The target is a nucleotidyltransferase family protein from Pseudomonadota.

Target sequence: MKAFILAAGRGQRLQPLTNHTPKPLVEVHGKPLLLHHLLALKKAGFRDIVINVSWLGEQIIDFLKSQTPSGLHITISDERNQALETGGGMLKALKYLGESPFLSINADVFTDIDYSLLKKPSLNNDLLRLVLVPNPEHNRAGDFSIVQNRLCQATANQQTYTYSGIGIYSPVLYHSVQHRRNEPFSVVPLIHQAIKNKQAGGYIYTGHWTDVGTIERFAELNQR

Starting nanobody, numbered sequentially along the chain: AVQLQASGGGFVQPGGSLRLSCAASGFTFMTYGMGWFRQAPGKEREFVSAILWSSGSTYYADSVKGRFTISRDNSKNTVYLQMNSLRAEDTATYYCARADIYTISPRGFRPDADVWGQGTQVTVSS

In silico complex, binder last:
């Protein structure tokens, strides 16, 4: 199983820190955030990792050249020449992700989840399965509902949860949008279509998770 | 049309120097990584050097590190390869290439090029 790390974000809410340091290289507990992900993926038995970059992408590439844990094969997709968003970035990288389900990880997260639990050789009829977390204070409305591990549209009469930025995606999800190669687009409409077609699963994770999105959350995380 | 035109090859004695140039057109040059590859007769094409779009990020195959220097001039849409202390083993056709995909593995850093120039011959012999 291959992994895709989304590391092309600007990190605006971590300014001025991210004016000169890309967000994936900001240190949490003495290690760059990206290194936490690479070590966790290696421990879980992943070998092939695709990483997209944009803002200060050369610093990320230089870091990966010197600091990639042994036994990993990294493919870097540089998106500076074309704005692609999450959907466009995944489609560009799809050639390097193979034909089996792949794990997608937003570089913005810090978590203790065991990625080995997400290694799936097949999703059967599903096109995606998302890891959801309890709603953080900055997203109290949530993104989705979930019933018996089936992903649903968020509704007022069901418990809602937040998408963690961690999910399993099938390359088949992109078959209907191959014509959009080299175009910017969000993955969110593809997720909603998979929900509508009953091809979307999910898991709830209640362990440690934070999106490292503000100076306050960054500082709090490092005090623990 | 995207085009890469390499030049500056020739004959040189061992220990000599050459400077290769690659003129680029048909794309936004400064947003792409540029690289040099070479292919000796009967051998597979191999990575030589790469330079990313911003300052200071250069990469070299172990066989040329310390002898070759890659640079770029974004105002002229041109990438250069300064080859010093040339050896017979450096004899090859040299290709410039464009990339926005890169790999890192135990074999080192490699661009995965999407556009290739025609190449220029470098021959090192006494």
């Amino acid at each position: 199983m291959k992994a895709f790390i989304l590391a092309a974000g600007r990190g605006q809410r971590l300014q001025p820190l991210t004016n000169h340091t890309p967000k994936p290289l900001v240190e949490v507990h003495g290690k760059p955030l990206l290194l936490h992900h690479l070590l966790a993926l290696k421990k879980a038995g992943f070998r092939d990792i695709v990483i997209n970059v944009s803002w200060l992408g050369e610093q990320i590439i230089d870091f990966l050249k010197s600091q990639t844990p042994s036994g990993l094969h990294i493919t870097i997709s540089d998106e500076r020449n074309q704005a692609l968003e999450t959907g466009g970035g995944m489609l560009k990288a799809l050639k390097y992700l193979g034909e089996s389900p792949f794990l997608s990880i937003n570089a913005d997260v810090f978590t203790d989840i065991d990625y080995s639990l997400l290694k799936k050789p097949s999703l059967n009829n599903d096109l995606l399965r998302l890891v959801l977390v309890p709603n953080p204070e900055h997203n109290r409305a949530g993104d989705f509902s979930i019933v018996q591990n089936r992903l649903c549209q968020a509704t007022a009469n069901q418990q809602t949860y937040t998408y963690s930025g961690i999910g399993i995606y099938s390359p088949v999800l992109y078959h209907s949008v191959q014509h959009r190669r080299n175009e910017p687009f969000s993955v969110v409409p593809l997720i909603h279509q998979a929900i509508k077609n009953k091809q979307a699963g999910g898991y709830i994770y209640t362990g440690h998770w934070t999106d490292v999105g503000t100076i306050e959350r960054f500082a709090e995380l490092n005090q623990r | 049309a995207v085009q890469l035109q390499a030049s500056g090859g020739g004959f040189v004695q061992p220990g000599g120097s050459l400077r290769l140039s690659c003129a680029a057109s048909g794309f936004t040059f400064m947003t792409y990584g540029m690289g040099w590859f070479r292919q000796a007769p009967g051998k597979e094409r191999e990575f030589v050097s790469a330079i990313l779009w911003s300052s200071g990020s250069t990469y070299y195959a172990d066989s040329v590190k310390g002898r070759f220097t890659i640079s770029r001039d974004n105002s002229k849409n041109t990438v250069y390869l300064q080859m010093n202390s040339l050896r017979a083993e450096d004899t090859a056709t040299y290709y410039c290439a464009r990339a926005d995909i890169y790999t890192i593995s135990p074999r080192g850093f490699r661009p995965d090029a999407d556009v290739w120039g025609q190449g220029t011959q470098v021959t090192v012999s006494s």

All structures and binding outcomes here are computed predictions, with no experimental measurements behind them.

## Mutant 1: positions 101 and 105

According to the structural model, I to H at position 101 with S to T at position 105 sharply decreases binding. In the starting CDR3, I101 rests against target S77 and Y96, and S105 against target H73. The mutant has no reliable pose, so contacts cannot explain the loss. The starting design remains the parent sequence.

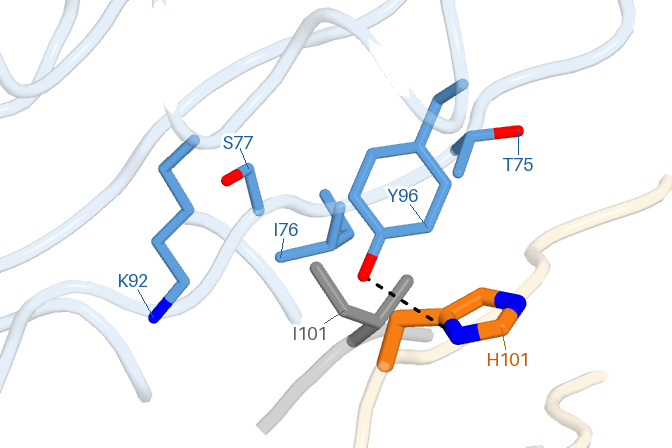
I to H at position 101 near target S77, K92 and Y96, with the old side chain gray, the new one orange and target residues blue. These views use one predicted model apiece and draw its polar contacts as dashes; the text goes by what most predictions agree on, which may be fewer bonds.

## Mutant 2: positions 105 and 106

Relative to the parent sequence, S to T at position 105 with P to S at position 106 makes a better predicted binder. T105 keeps the contact with target H73 and adds a methyl group. P106 only grazes target L72, and S106 has no lasting partner. Removing proline may let CDR3 relax, but neither mutation is isolated. Both are carried forward, although binder W53 loses a backbone hydrogen bond to target E58.

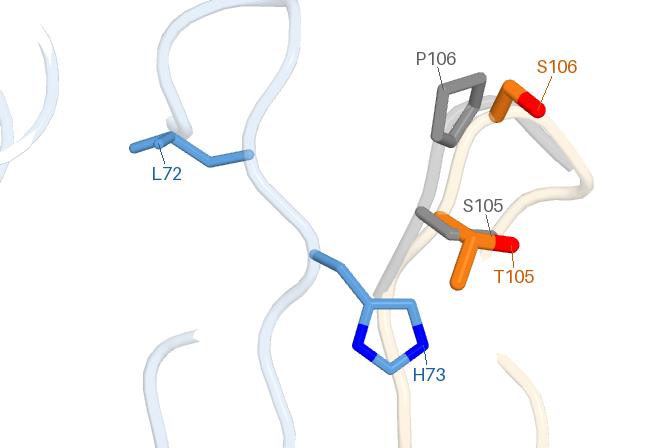
S to T at position 105 and P to S at position 106, beside target L72 and H73.

## Mutant 3: position 30

Following M to K at position 30, the target is expected to be bound better than by the parent sequence. M30 in CDR1 makes no consistent contact, while K30 just brushes target R80. So faint a contact between like charges does not explain the gain. K30 is kept.

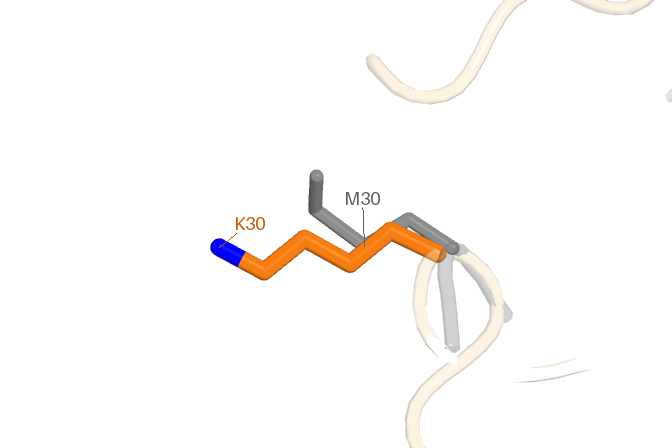
M to K at position 30, with no target residue near enough to draw.

## Mutant 4: positions 31 and 101

T to D at position 31 with I to H at position 101 appears highly detrimental to predicted binding. D31 hydrogen-bonds to target N81 where T31 packed, and H101 retains target Y96 but loses S77. Among other rearrangements, binder D100 loses its main-chain bond with target D78, which may contribute. Neither mutation is kept.

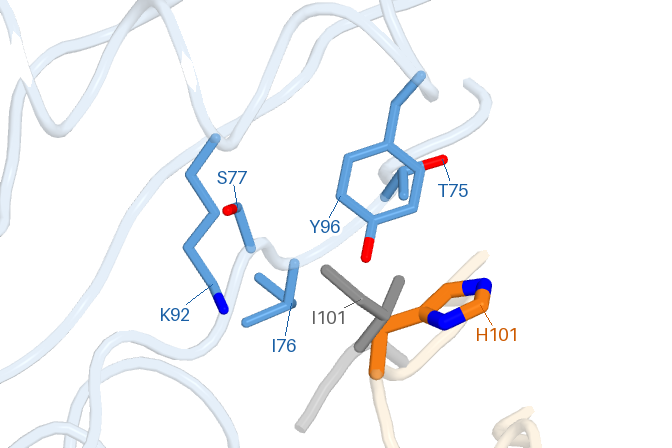
I to H at position 101, shown with target S77, K92 and Y96.

## Mutant 5: positions 59 and 100

The mutant with Y to L at position 59 and D to M at position 100 is predicted to bind far less tightly than the parent sequence. Y59 hydrogen-bonds to target D62 and lies against K65, while D100 bonds to target D78 and N81 and forms a salt bridge with K92. The mutant cannot be placed reliably, plausibly because hydrophobic side chains cannot replace these polar groups. The parent sequence stands.

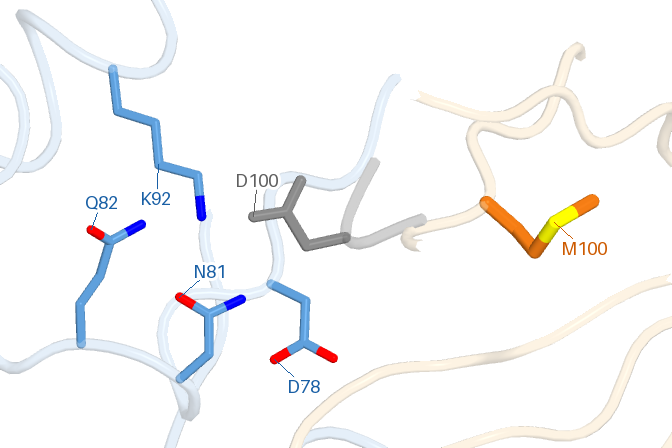
D to M at position 100, overlaid on the parent pose near target D78, N81 and K92.

## Mutant 6: positions 55 and 101

According to the structural model, S to G at position 55 with I to H at position 101 increases binding. G55, like serine, only skims target E58, but neighboring L52 gains packing against E58 and W53 regains its backbone bond to it. H101 again keeps only target Y96, and binder Y32 moves from target N81 to R80.

Glycine may help CDR2 settle around target E58. Since mutants 1 and 4 also carry H101, its value seems to depend on the accompanying mutations. G55 and H101 both join the parent sequence.

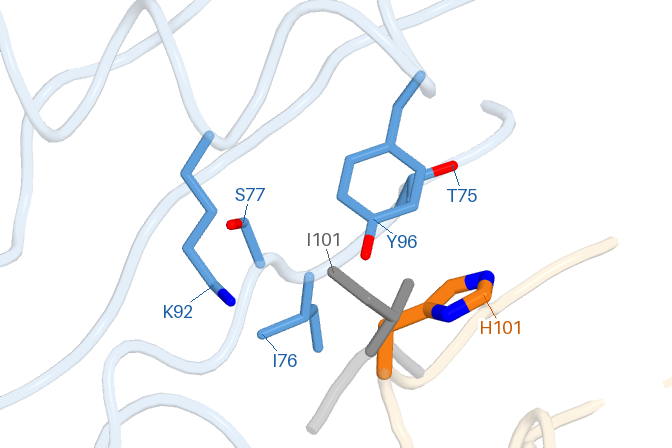
I to H at position 101, alongside target T75, S77 and Y96.

## Mutant 7: positions 52 and 105

Relative to the parent sequence, L to Y at position 52 with T to S at position 105 makes a much poorer predicted binder. L52 sits against target E58 and I61, and T105 against target H73. No dependable pose emerges for the mutant. Tyrosine may fit the leucine's space poorly, though the two effects cannot be separated. Both mutations are dropped.

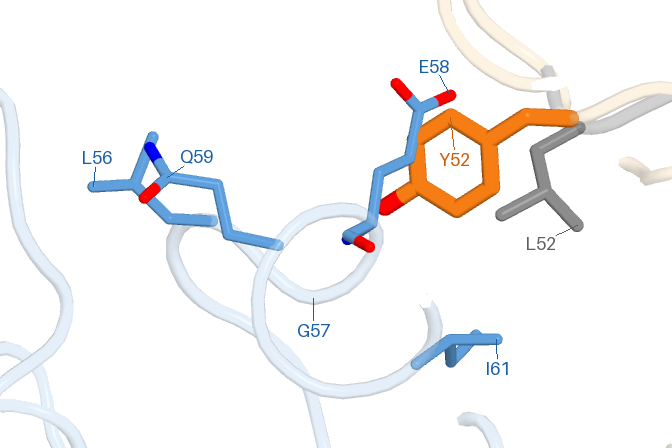
L to Y at position 52, overlaid on the parent pose near target E58 and I61.

## Mutant 8: positions 109 and 111

Following F to L at position 109 and P to G at position 111, the target is expected to be bound far worse. F109 covers target I61 and K65, whereas P111 has no stable contact. The mutant's placement is uncertain, and either reduced packing or a floppier CDR3 could be responsible. The parent sequence is unchanged.

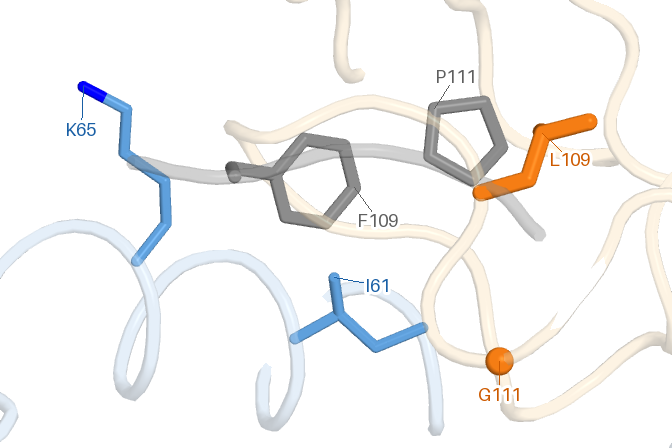
F to L at position 109 and P to G at position 111, overlaid on the parent pose with target I61 and K65.

## Mutant 9: positions 59 and 100

Y to R at position 59 with D to Q at position 100 appears very damaging to modelled binding. In the current parent sequence, D100 forms salt bridges with target R80 and K95 and a hydrogen bond to Y96, while Y59 still meets target D62 and K65. Glutamine lacks the charge, and arginine may be repelled by target K65, but there is no trustworthy pose to check either idea. Neither is retained.

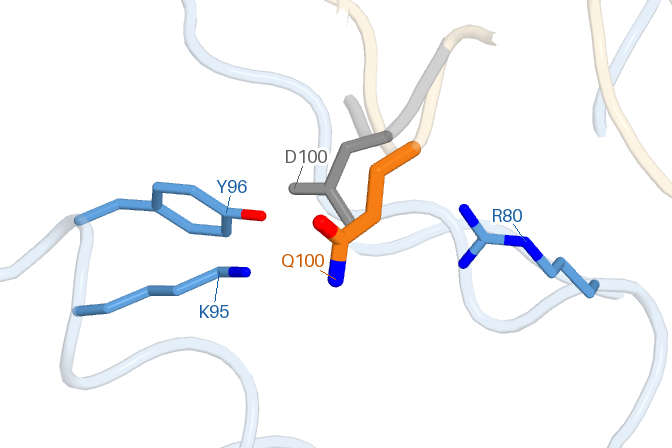
D to Q at position 100, overlaid on the parent pose near target R80, K95 and Y96.

## Mutant 10: position 52

The mutant with L to N at position 52 is predicted to bind much less tightly than the parent sequence. Leucine's packing against target E58 and I61 gives way to an unresolved pose. Together with mutant 7, this suggests that the site prefers a medium-sized nonpolar side chain. L52 stays.

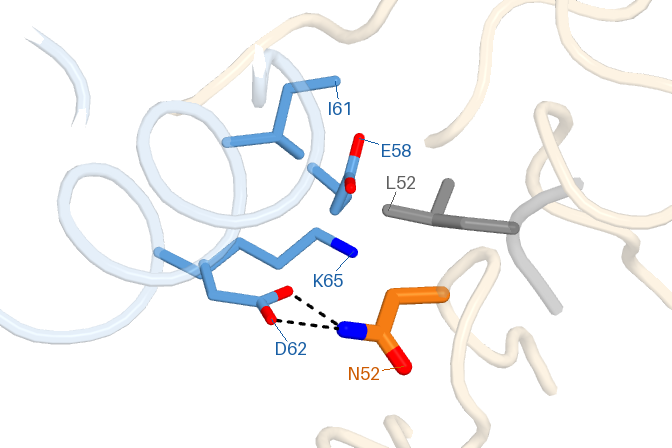
L to N at position 52, with target E58, I61, D62 and K65.

## Mutant 11: position 53

According to the structural model, W to H at position 53 greatly decreases binding. W53 spans target G57, E58, I61 and D78 and hydrogen-bonds to E58. H53 touches and hydrogen-bonds to target E58 and R80, but binder A99 and D100 lose their backbone bonds to R80. The smaller ring probably cannot replace tryptophan's broad surface. W53 stays.

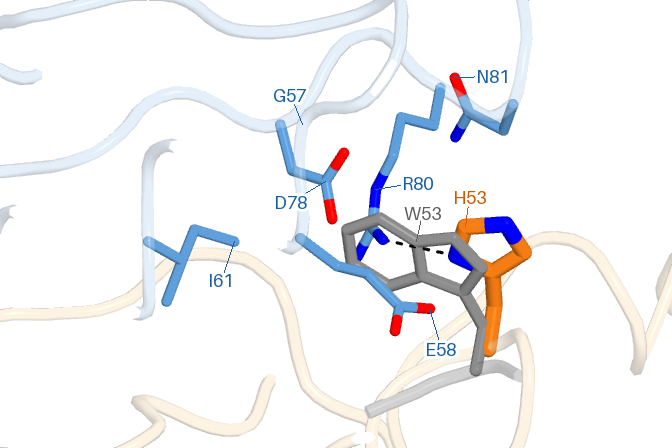
W to H at position 53, among target G57, E58, I61, D78 and R80.

## Mutant 12: positions 54 and 101

Relative to the parent sequence, S to R at position 54 with H to V at position 101 makes a far poorer predicted binder. S54 hydrogen-bonds to target E58, whereas R54 finds no steady partner and W53 loses its backbone bond there. V101, like histidine, leans on target Y96. The disrupted E58 network is the likelier cause, though it is not isolated. Both mutations are discarded.

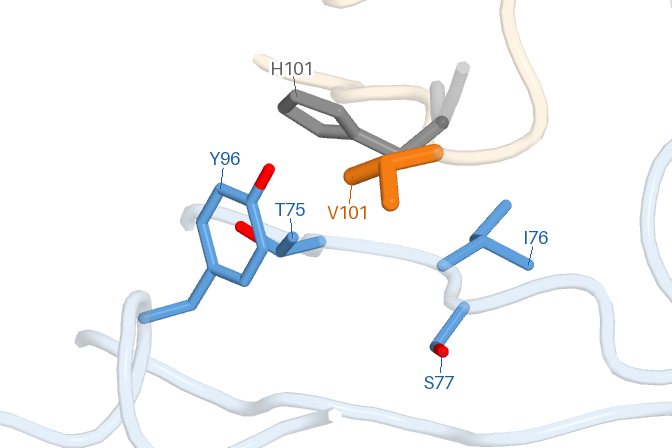
H to V at position 101, near target T75, S77 and Y96.

## Mutant 13: positions 101 and 109

Following H to F at position 101 and F to W at position 109, the target is expected to be bound much worse. F101 reaches target S77 and K92 as well as Y96, while W109 keeps target I61 but loses K65. The pose shifts, and binder W53 loses its hydrogen bonds to target E58, suggesting that the added bulk displaces the binder. Neither mutation is adopted.

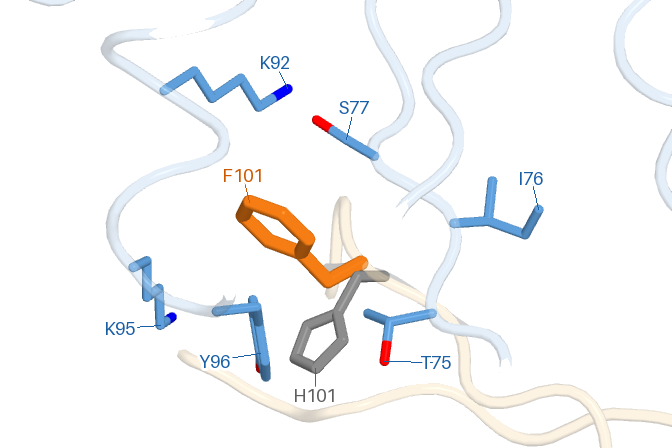
H to F at position 101, beside target S77, K92 and Y96.

## Mutant 14: position 100

D to Y at position 100 appears strongly detrimental to computed binding. The mutant yields no convincing pose, and neutral, bulky tyrosine cannot reproduce the salt bridges to target R80 and K95. This single mutation supports a preference for a small acidic residue, consistent with mutants 5 and 9. D100 stays.

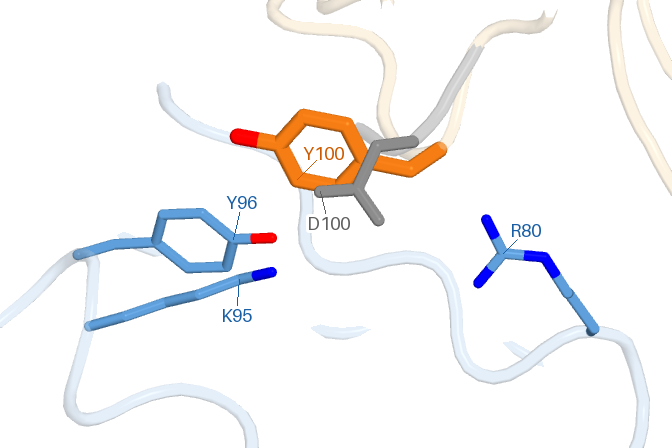
D to Y at position 100, overlaid on the parent pose near target R80, K95 and Y96.

## What the predictions favor

Mutant 6 is the best design overall and is predicted to bind far better than the start, from which it differs by K30, G55, H101, T105 and S106.

Final sequence: AVQLQASGGGFVQPGGSLRLSCAASGFTFKTYGMGWFRQAPGKEREFVSAILWSGGSTYYADSVKGRFTISRDNSKNTVYLQMNSLRAEDTATYYCARADHYTITSRGFRPDADVWGQGTQVTVSS

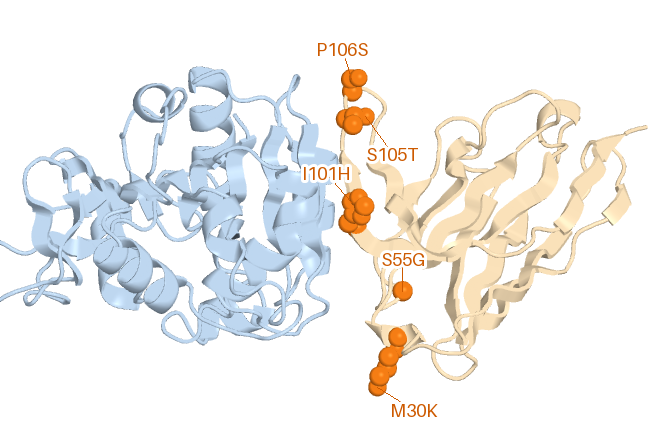
The final complex, with the target pale blue, the binder pale orange and side chains that differ from the start as orange spheres.

Along the target helix from G57 to K65, the predictions favor a binder with aliphatic L52, broad aromatic W53, small hydrogen-bonding S54, and aromatic Y59 and F109. In CDR3, they favor acidic D100 facing target R80 and K95. Single mutations support the choices at positions 52, 53 and 100, while the others rest on paired changes. Binder Y102 and I104, never varied, pair their backbones with target I76 and I74 and add hydrophobic packing.

The predictions disfavor removing the charge at binder position 100, shrinking the ring at 53, or placing a polar residue at 52. Less certainly, they argue against a long side chain at 54 and against enlarging 101 and 109 together. Position 101 is best judged alongside its accompanying mutations.